Q: What is the target, and what kind of site does it offer a 91-residue minibinder?

The target sequence is MRLLINCAPRYLLPRFYFDIDEDGALAPDEEGIECETRDAVRETAIDALPGLAADLAMPGDRHVLKIMVRDEEGEPVFHASLTVEAGWR

The starting binder is MSALQRLINSSRRKIRRIRREIRDREDEEWERLRRMLRETEEVLDFVEENLEEYSEEEREEYGELLREYMRRVLGRPYALLVIEKLEKEKQ

Predicted complex (target, then binder):
């Protein structure tokens, strides 16, 4: 049955939970995402930040957006942040 | 128009954009996102139906709830697109 070949690698992958923290307001990730390697965890957390920041429309002069990654046991394994700081001179 | 109604309207627009962007994707991770979007829309519908009856405190509480739901769903499409790109590069 060809169905099992196409699905099997995906369901064996470890799952990581990408929590979002916007200026202290935490949004826990209860679904998680399967990531094959720790490089995938790293790139996912870092590369998702710019688009997320644009969608949040973070107005004002200083904002900190963080992605904090937990493994299936709840242990922190990675984090990334994006900071916007602005001011007149 | 109230701040809560503006948040509801903005949230609906973002959900519609995401649905449009992912309409042709069918694997399980994208289906999980679709379920999360439906749940968020149900909360938006509930809050909007009762908006005129809320106290100031309830409007604040529901506004924070909606922002939390939106934070959860807004980042996920970007993360899934990164995973998709990485899987293609391994081929």
């Amino acid at each position: 049955m060809r169905l099992l070949i196409n699905c099997a690698p995906r369901y064996l992958l470890p799952r990581f939970y990408f929590d979002i923290d916007e200026d202290g307001a935490l949004a826990p990730d209860e679904e998680g995402i399967e990531c094959e390697t720790r490089d995938a965890v790293r790139e996912t957390a870092i590369d998702a930040l710019p688009g997320l920041a644009a969608d949040l429309a973070m107005p004002g002069d200083r904002h900190v957006l963080k992605i904090m990654v937990r493994d299936e046991e709840g242990e922190p394994v990675f984090h990334a942040s994006l900071t916007v700081e602005a001011g007149w001179r | 128009m109230s701040a809560l109604q503006r948040l509801i309207n903005s949230s609906r627009r973002k959900i519609r954009r995401i649905r449009r962007e992912i309409r042709d994707r069918e694997d399980e991770e994208w289906e999980r996102l679709r379920r999360m979007l439906r749940e968020t829309e149900e909360v938006l519908d509930f809050v909007e139906e009762n908006l005129e009856e809320y106290s100031e405190e309830e409007r604040e509480e529901y506004g924070e709830l909606l922002r939390e739901y939106m934070r959860r769903v807004l980042g996920r499409p970007y993360a899934l697109l990164v995973i998709e790109k990485l899987e293609k590069e391994k081929q």

A: It is a DUF6894 domain-containing protein from Aurantimonas. The site combines a helical surface, from Ala40 to Leu56, with strand residues such as Ile20 and Ala27 and a loop from Pro28 to Glu36. It is largely acidic, with nonpolar patches and the positive Arg15 among the carboxylates. All structures and binding effects discussed here are computed rather than measured.

Q: What does E68Y do in the binder's third helix?

A: The modelled interface improves greatly. Glu68 only grazes target Ala27 and Pro28, whereas tyrosine rests against both, and an aromatic ring plausibly suits these nonpolar residues better than a carboxylate does. Nearby, binder Arg71 leaves target Ala27, meets Ile20 and gains a hydrogen bond to the Ala25 backbone. This variant becomes the parent, the design on which further mutations are made.

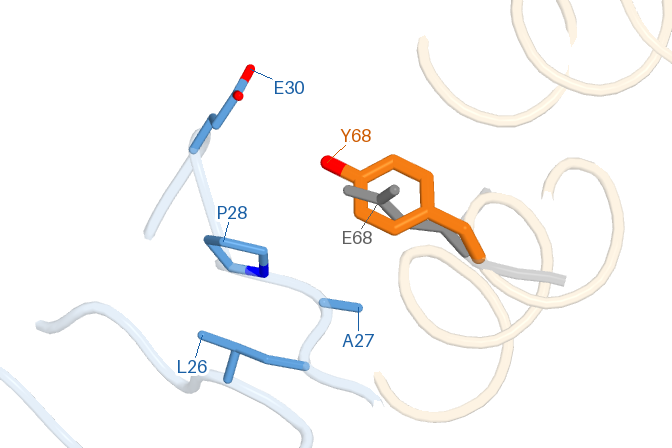
E68Y, with the old side chain in gray, the new one in orange, and target Leu26, Ala27, Pro28 and Glu30 in blue. Each close-up shows one of several predicted models, with close polar atoms joined by dashes; the discussion ignores those that don't recur across predictions.

Q: How does R76H fare, further along that helix?

A: It is predicted to be severely damaging. Arg76, although close to the like charge of target Arg15, forms a salt bridge with target Asp29 and a hydrogen bond to the Gly32 backbone. Histidine lies against target Glu31 instead, and the binder docks differently. The shorter, mostly neutral ring probably cannot reproduce arginine's hold on the loop.

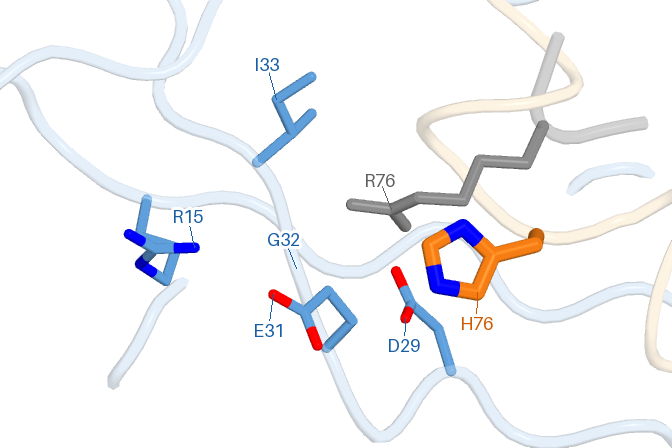
R76H beside target Arg15, Asp29, Glu31, Gly32 and Ile33.

Q: What about D27S, in a binder loop?

A: Predicted binding is reduced. Neither aspartate nor serine keeps a contact with the target here, though the distant binder Val82 loses touch with target Asp47. The contacts give no clear explanation.

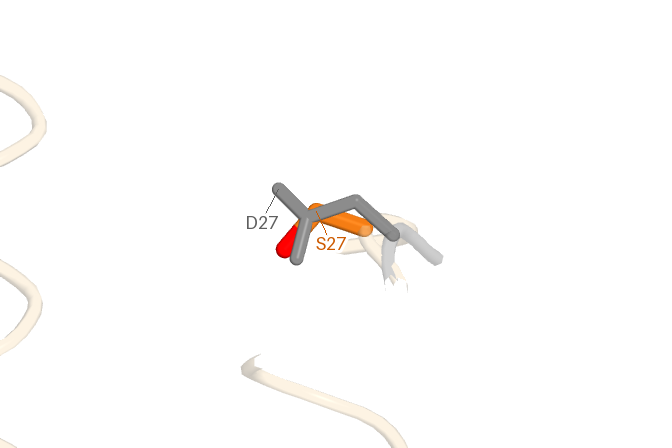
D27S, with no target residue near enough to draw.

Q: And I83R, in the third helix?

A: The variant scores far below the parent. Ile83 sits against target Ile33, a pairing of hydrophobic side chains, while arginine only skims target Ile33 and Glu34. Binder Arg71 regains its contact with target Ala27, but that does not compensate. Even on an acidic target, a positive charge seems a poor trade for nonpolar packing.

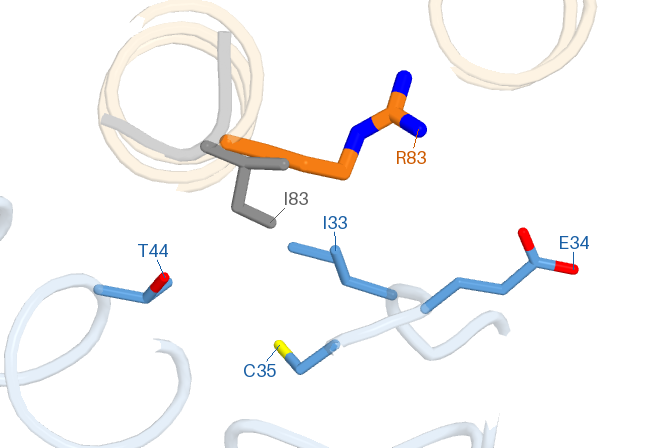
I83R with target Ile33, Glu34, Cys35 and Thr44.

Q: What happens with A79V, a turn earlier?

A: The modelled interface deteriorates sharply. Ala79 lightly touches target Ile33, Thr44 and Ala48, whereas valine presses against Phe18, Ile33 and Thr44. Binder Arg76 gains a salt bridge to target Glu31, but binder Glu29 loses its salt bridge to target Arg15 and its hydrogen bond to the Glu34 backbone. The closer local packing may come at the expense of the fit elsewhere.

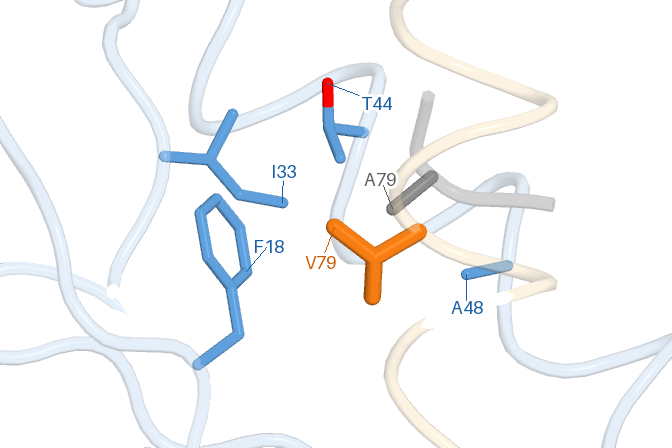
A79V among target Phe18, Ile33, Thr44 and Ala48.

Q: What is the effect of R71Y, also in the third helix?

A: It is predicted to diminish binding greatly. Arg71 lies along target Ile20, Glu22 and Ala25, with a salt bridge to Glu22 and a hydrogen bond to the Ala25 backbone. The variant cannot be placed reliably on the target, so tyrosine's contacts are unknown. Arginine's long, flexible stem and charged tip appear well matched to this partly nonpolar, partly acidic patch.

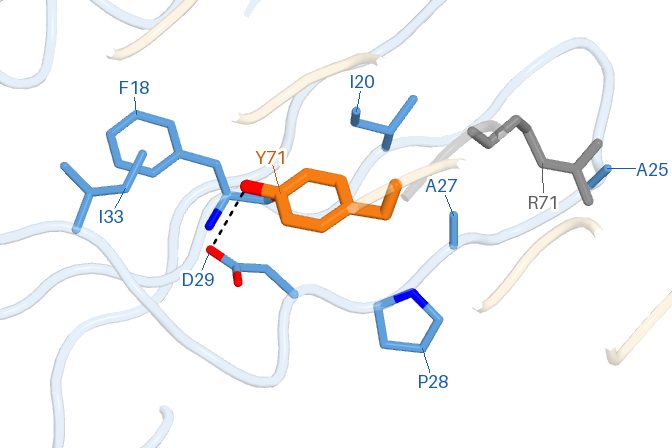
R71Y with target residues including Ile20, Ala25, Ala27 and Asp29.

Q: How does R17E, in the first helix, compare?

A: It scores below the parent. Arg17 forms a salt bridge with target Asp55, and glutamate finds no lasting partner. Reversing the charge presumably removes an attraction and may add repulsion.

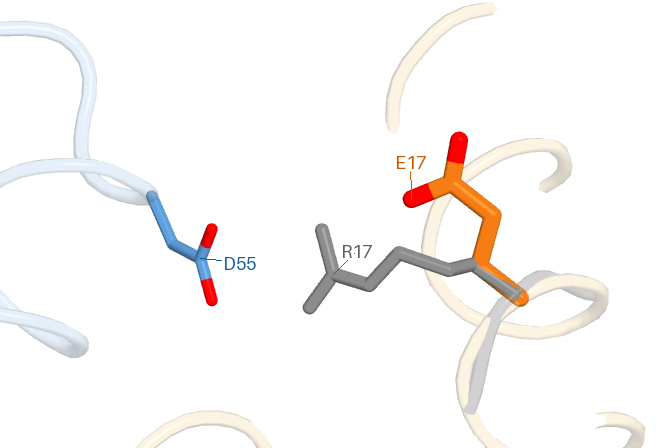
R17E near target Asp55.

Q: What does A79G do?

A: Predicted binding is greatly reduced. The methyl group that brushes target Ile33, Thr44 and Ala48 is gone, and no dependable binding arrangement emerges. Glycine could leave a gap or loosen the third helix, since it favors helices much less than alanine does, but either reason is an inference.

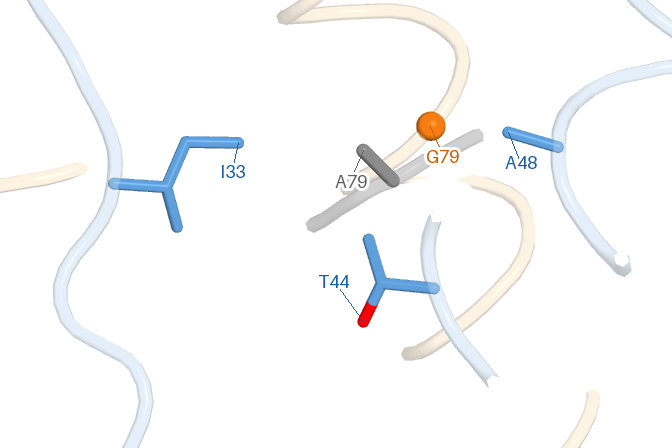
A79G, with the variant laid onto the parent's pose, beside target Ile33, Thr44 and Ala48.

Q: And R35K, in the second helix?

A: The mutation is predicted to be damaging. Arg35 makes glancing contact with target Glu31, and lysine holds no steady contact despite keeping the charge. Arginine's extra reach may matter, although so faint a contact is thin evidence.

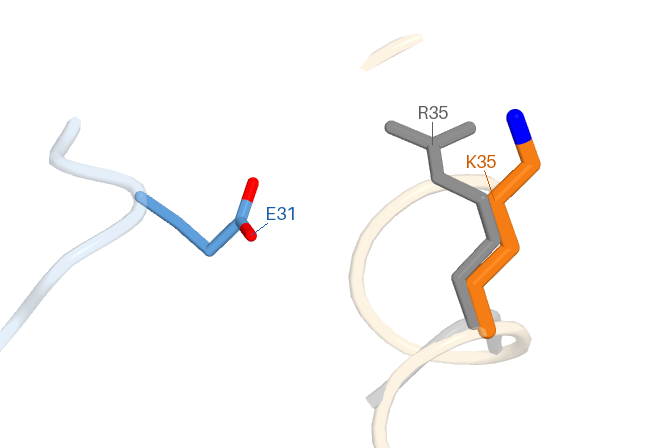
R35K next to target Glu31.

Q: What about K90H, near the binder's C-terminus?

A: The modelled interface deteriorates. Lys90 forms a salt bridge with target Glu36, while histidine does not engage the target. The lost charge pair is a possible cause, but this variant alone cannot separate that from an effect of histidine itself.

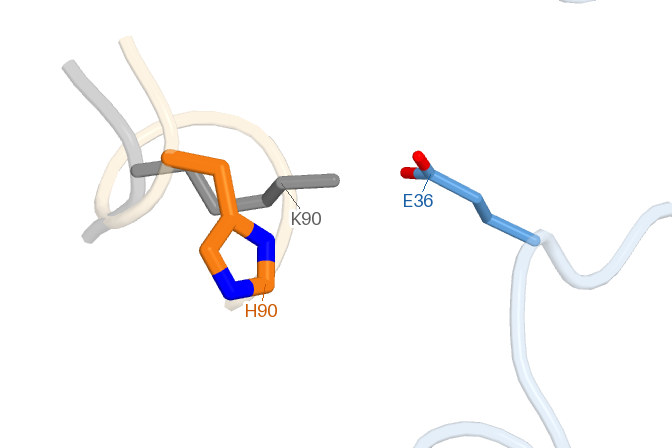
K90H with target Glu36.

Q: How does R76P turn out?

A: It scores far below the parent. Arginine's links to target Asp29 and Gly32 vanish, and proline meets target Ala27 as the binder shifts. Binder Glu29, Met36 and Arg71 also lose contacts with target Glu34, Glu31 and Ile20, respectively. Proline cannot donate hydrogen bonds and constrains the backbone, which may explain why the disturbance spreads.

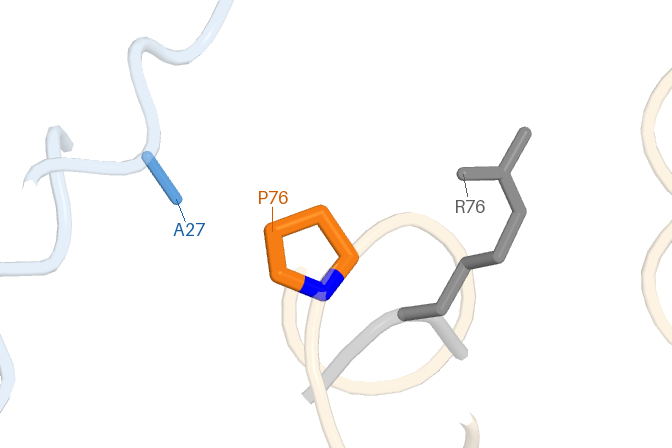
R76P, with the old binder laid onto the new pose, near target Ala27.

Q: What does P77Y do at the neighboring position?

A: It is predicted to boost binding. Neither proline nor tyrosine consistently touches the target here, so the benefit looks indirect, perhaps from freeing the third helix's backbone. Binder Arg32 now lies against target Glu31 and hydrogen-bonds to its backbone, and binder Val82 exchanges target Glu43 for Ala48. Binder Arg76 loses its salt bridge to target Asp29, so that pairing appears dispensable. The parent now carries both E68Y and P77Y.

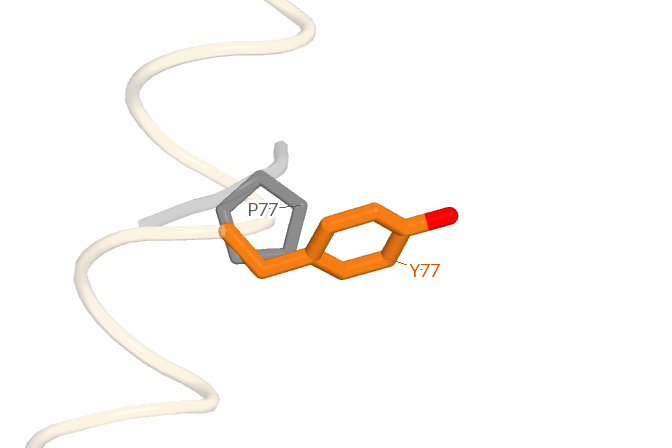
P77Y, with no target residue close enough to show.

Q: What comes of R76A in this parent?

A: Predicted binding is reduced. Alanine makes no sustained contact, so it avoids the like charge of target Arg15 but gives up the hydrogen bond to the target's Gly32 backbone. Binder Arg32 also loses its new packing and hydrogen bond with target Glu31. Together with histidine and proline, this suggests that arginine's reach to the loop backbone is worth the nearby repulsion.

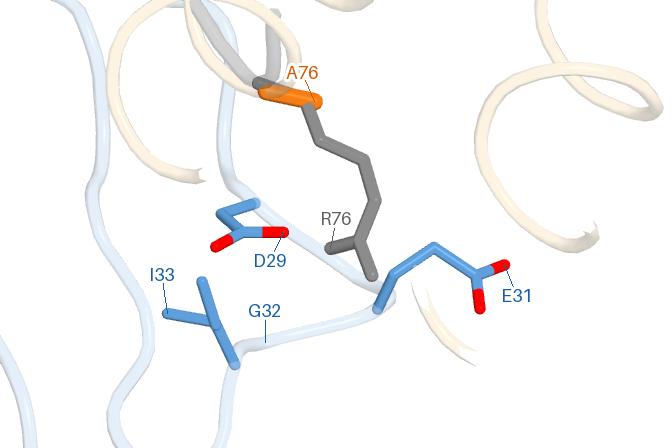
R76A beside target Asp29, Glu31, Gly32 and Ile33.

Q: And A79I?

A: It is predicted to be tolerated, scoring about level with the parent, which keeps alanine. Isoleucine replaces alanine's light contacts with firmer ones to target Phe18 and Thr44. Binder Arg71 and Arg76 gain packing, while binder Glu29 and Arg32 lose hydrogen bonds to the target's loop, so gains and losses may cancel. Size alone therefore cannot explain the valine result. The salt bridge from binder Glu29 to target Arg15 survives here, but the parents also differ at position 77, so the cause is unresolved.

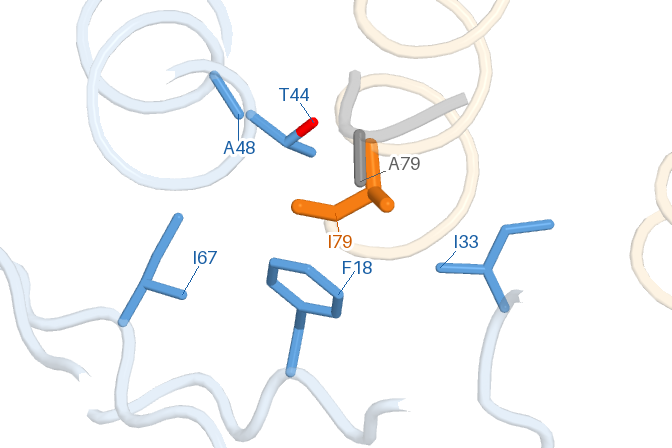
A79I among target Phe18, Ile33, Thr44, Ala48 and Ile67.

Q: How does K90N fare?

A: Predicted binding is essentially unchanged, and the mutation is not carried forward. Like histidine, asparagine drops the salt bridge to target Glu36 without replacing it. That bridge seems to contribute little, at least in this parent, and the contacts do not explain why histidine does worse.

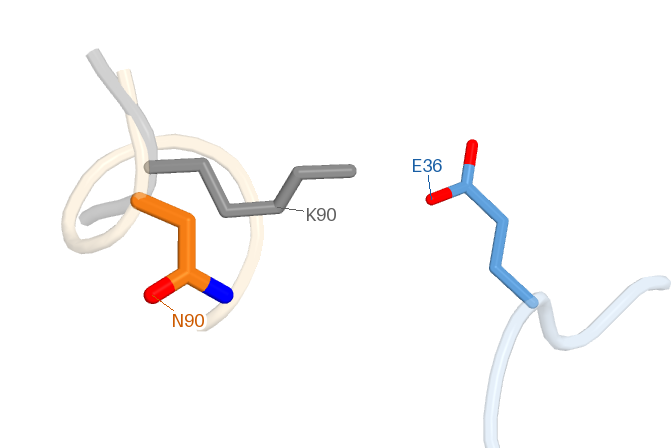
K90N with target Glu36.

Q: What is the effect of Y78F, in the third helix?

A: The modelled interface deteriorates severely. Tyr78 rests on the target helix at Ala48, Gly51, Leu52 and Asp55, and hydrogen-bonds to Asp55. Phenylalanine instead settles among target Phe18, Thr44, Ala45 and Ile67, and the binder shifts. Binder Arg13 and Arg76 gain salt bridges, but binder Lys14 loses its hydrogen bond to the target's Asp55 backbone, and binder Glu29 parts from target Arg15 and Ile33. The hydroxyl probably holds the ring in place, and without it the ring moves to more hydrophobic surroundings.

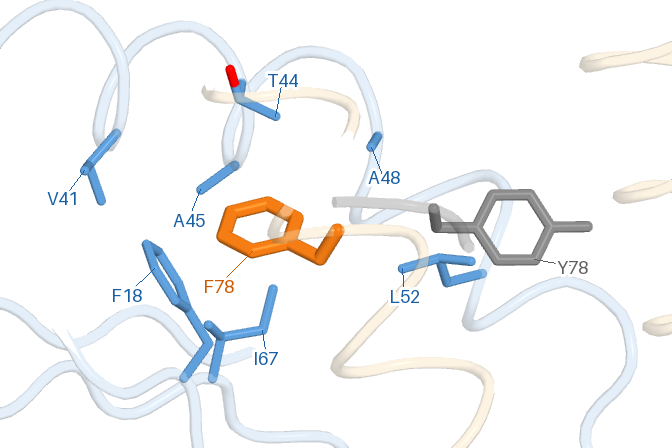
Y78F with target residues including Phe18, Thr44, Ala45, Ala48, Leu52 and Ile67.

Q: What about L86I, toward the end of that helix?

A: The variant scores about the same as the parent, so leucine stays. Both isomers lie against target Ala40 and Glu43, and binder Val82 regains contact with target Glu43. Either shape seems able to cover this surface.

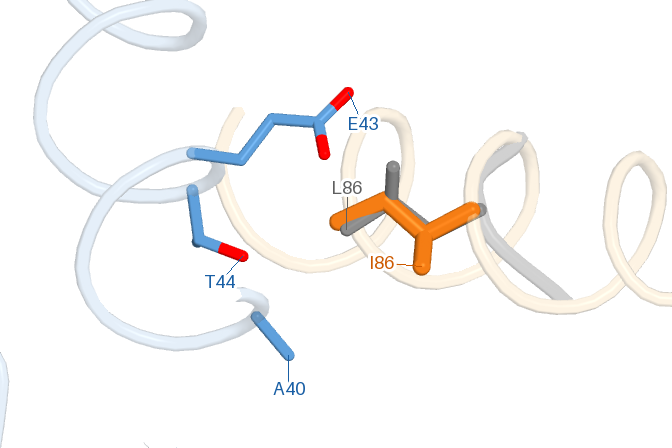
L86I against target Ala40, Glu43 and Thr44.

Q: And R72Q, earlier in the same helix?

A: It is predicted to be tolerated, with no clear gain, and is not kept. Arg72 only brushes target Ala27, whereas glutamine sits against it and hydrogen-bonds to the target's Pro28 backbone. Binder Tyr68 and Arg71 also gain contact with target Pro28 and Ala27, respectively. Losing a positive charge near an acidic surface may offset these additions.

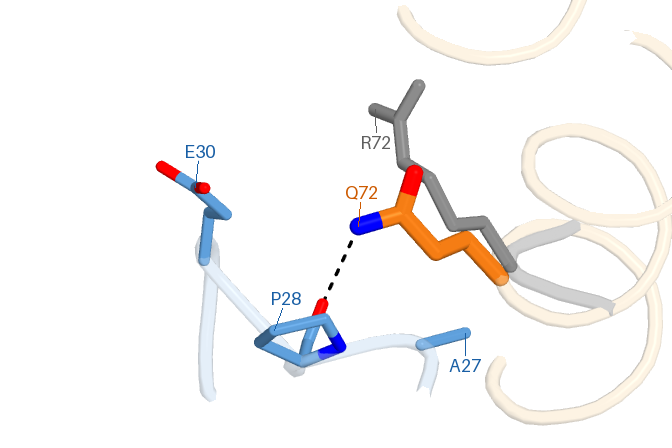
R72Q near target Ala27, Pro28 and Glu30.

Q: Which design comes out best overall?

A: The one carrying E68Y and P77Y, which scores far above the starting binder and has a confidently predicted interface.

Its sequence is MSALQRLINSSRRKIRRIRREIRDREDEEWERLRRMLRETEEVLDFVEENLEEYSEEEREEYGELLRYYMRRVLGRYYALLVIEKLEKEKQ

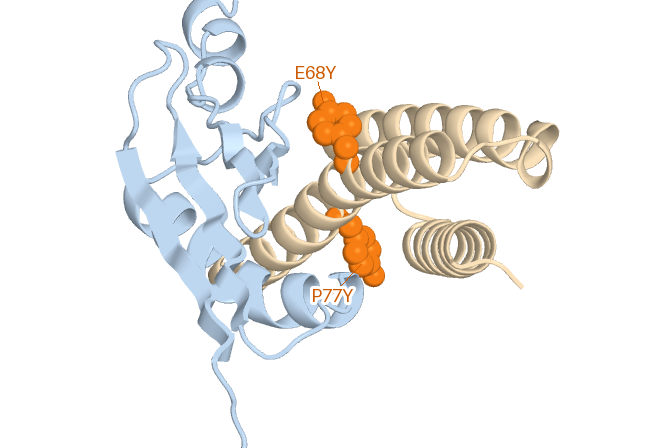
The final complex, with the target in pale blue, the binder in pale orange, and the E68Y and P77Y side chains as orange spheres.

Q: What does this target want from a binder?

A: The predictions favor an interface carried mainly by the binder's third helix. They favor tyrosine at 68 against target Ala27, arginine at 71 across target Ile20 and Glu22, and arginine at 76 reaching the target's Gly32 backbone. Binder position 78 needs tyrosine's hydroxyl as well as its ring, beside target Asp55, and position 83 suits a hydrophobic side chain against target Ile33. Tyrosine is preferred to proline at binder position 77, apparently indirectly. From the other helices, binder Arg17 pairs with target Asp55, while binder Glu29 and Arg32 engage the target's loops, though those two are not tested directly.

There is some latitude in the binder for glutamine at 72, isoleucine at 79 or 86, and asparagine at 90. The predictions disfavor glycine or valine at 79, serine at 27, lysine at 35 and histidine at 90. They also argue against reversing the charge at 17, putting arginine at 83, or replacing Arg71, Arg76 or Tyr78, even where the substitute finds new contacts of its own.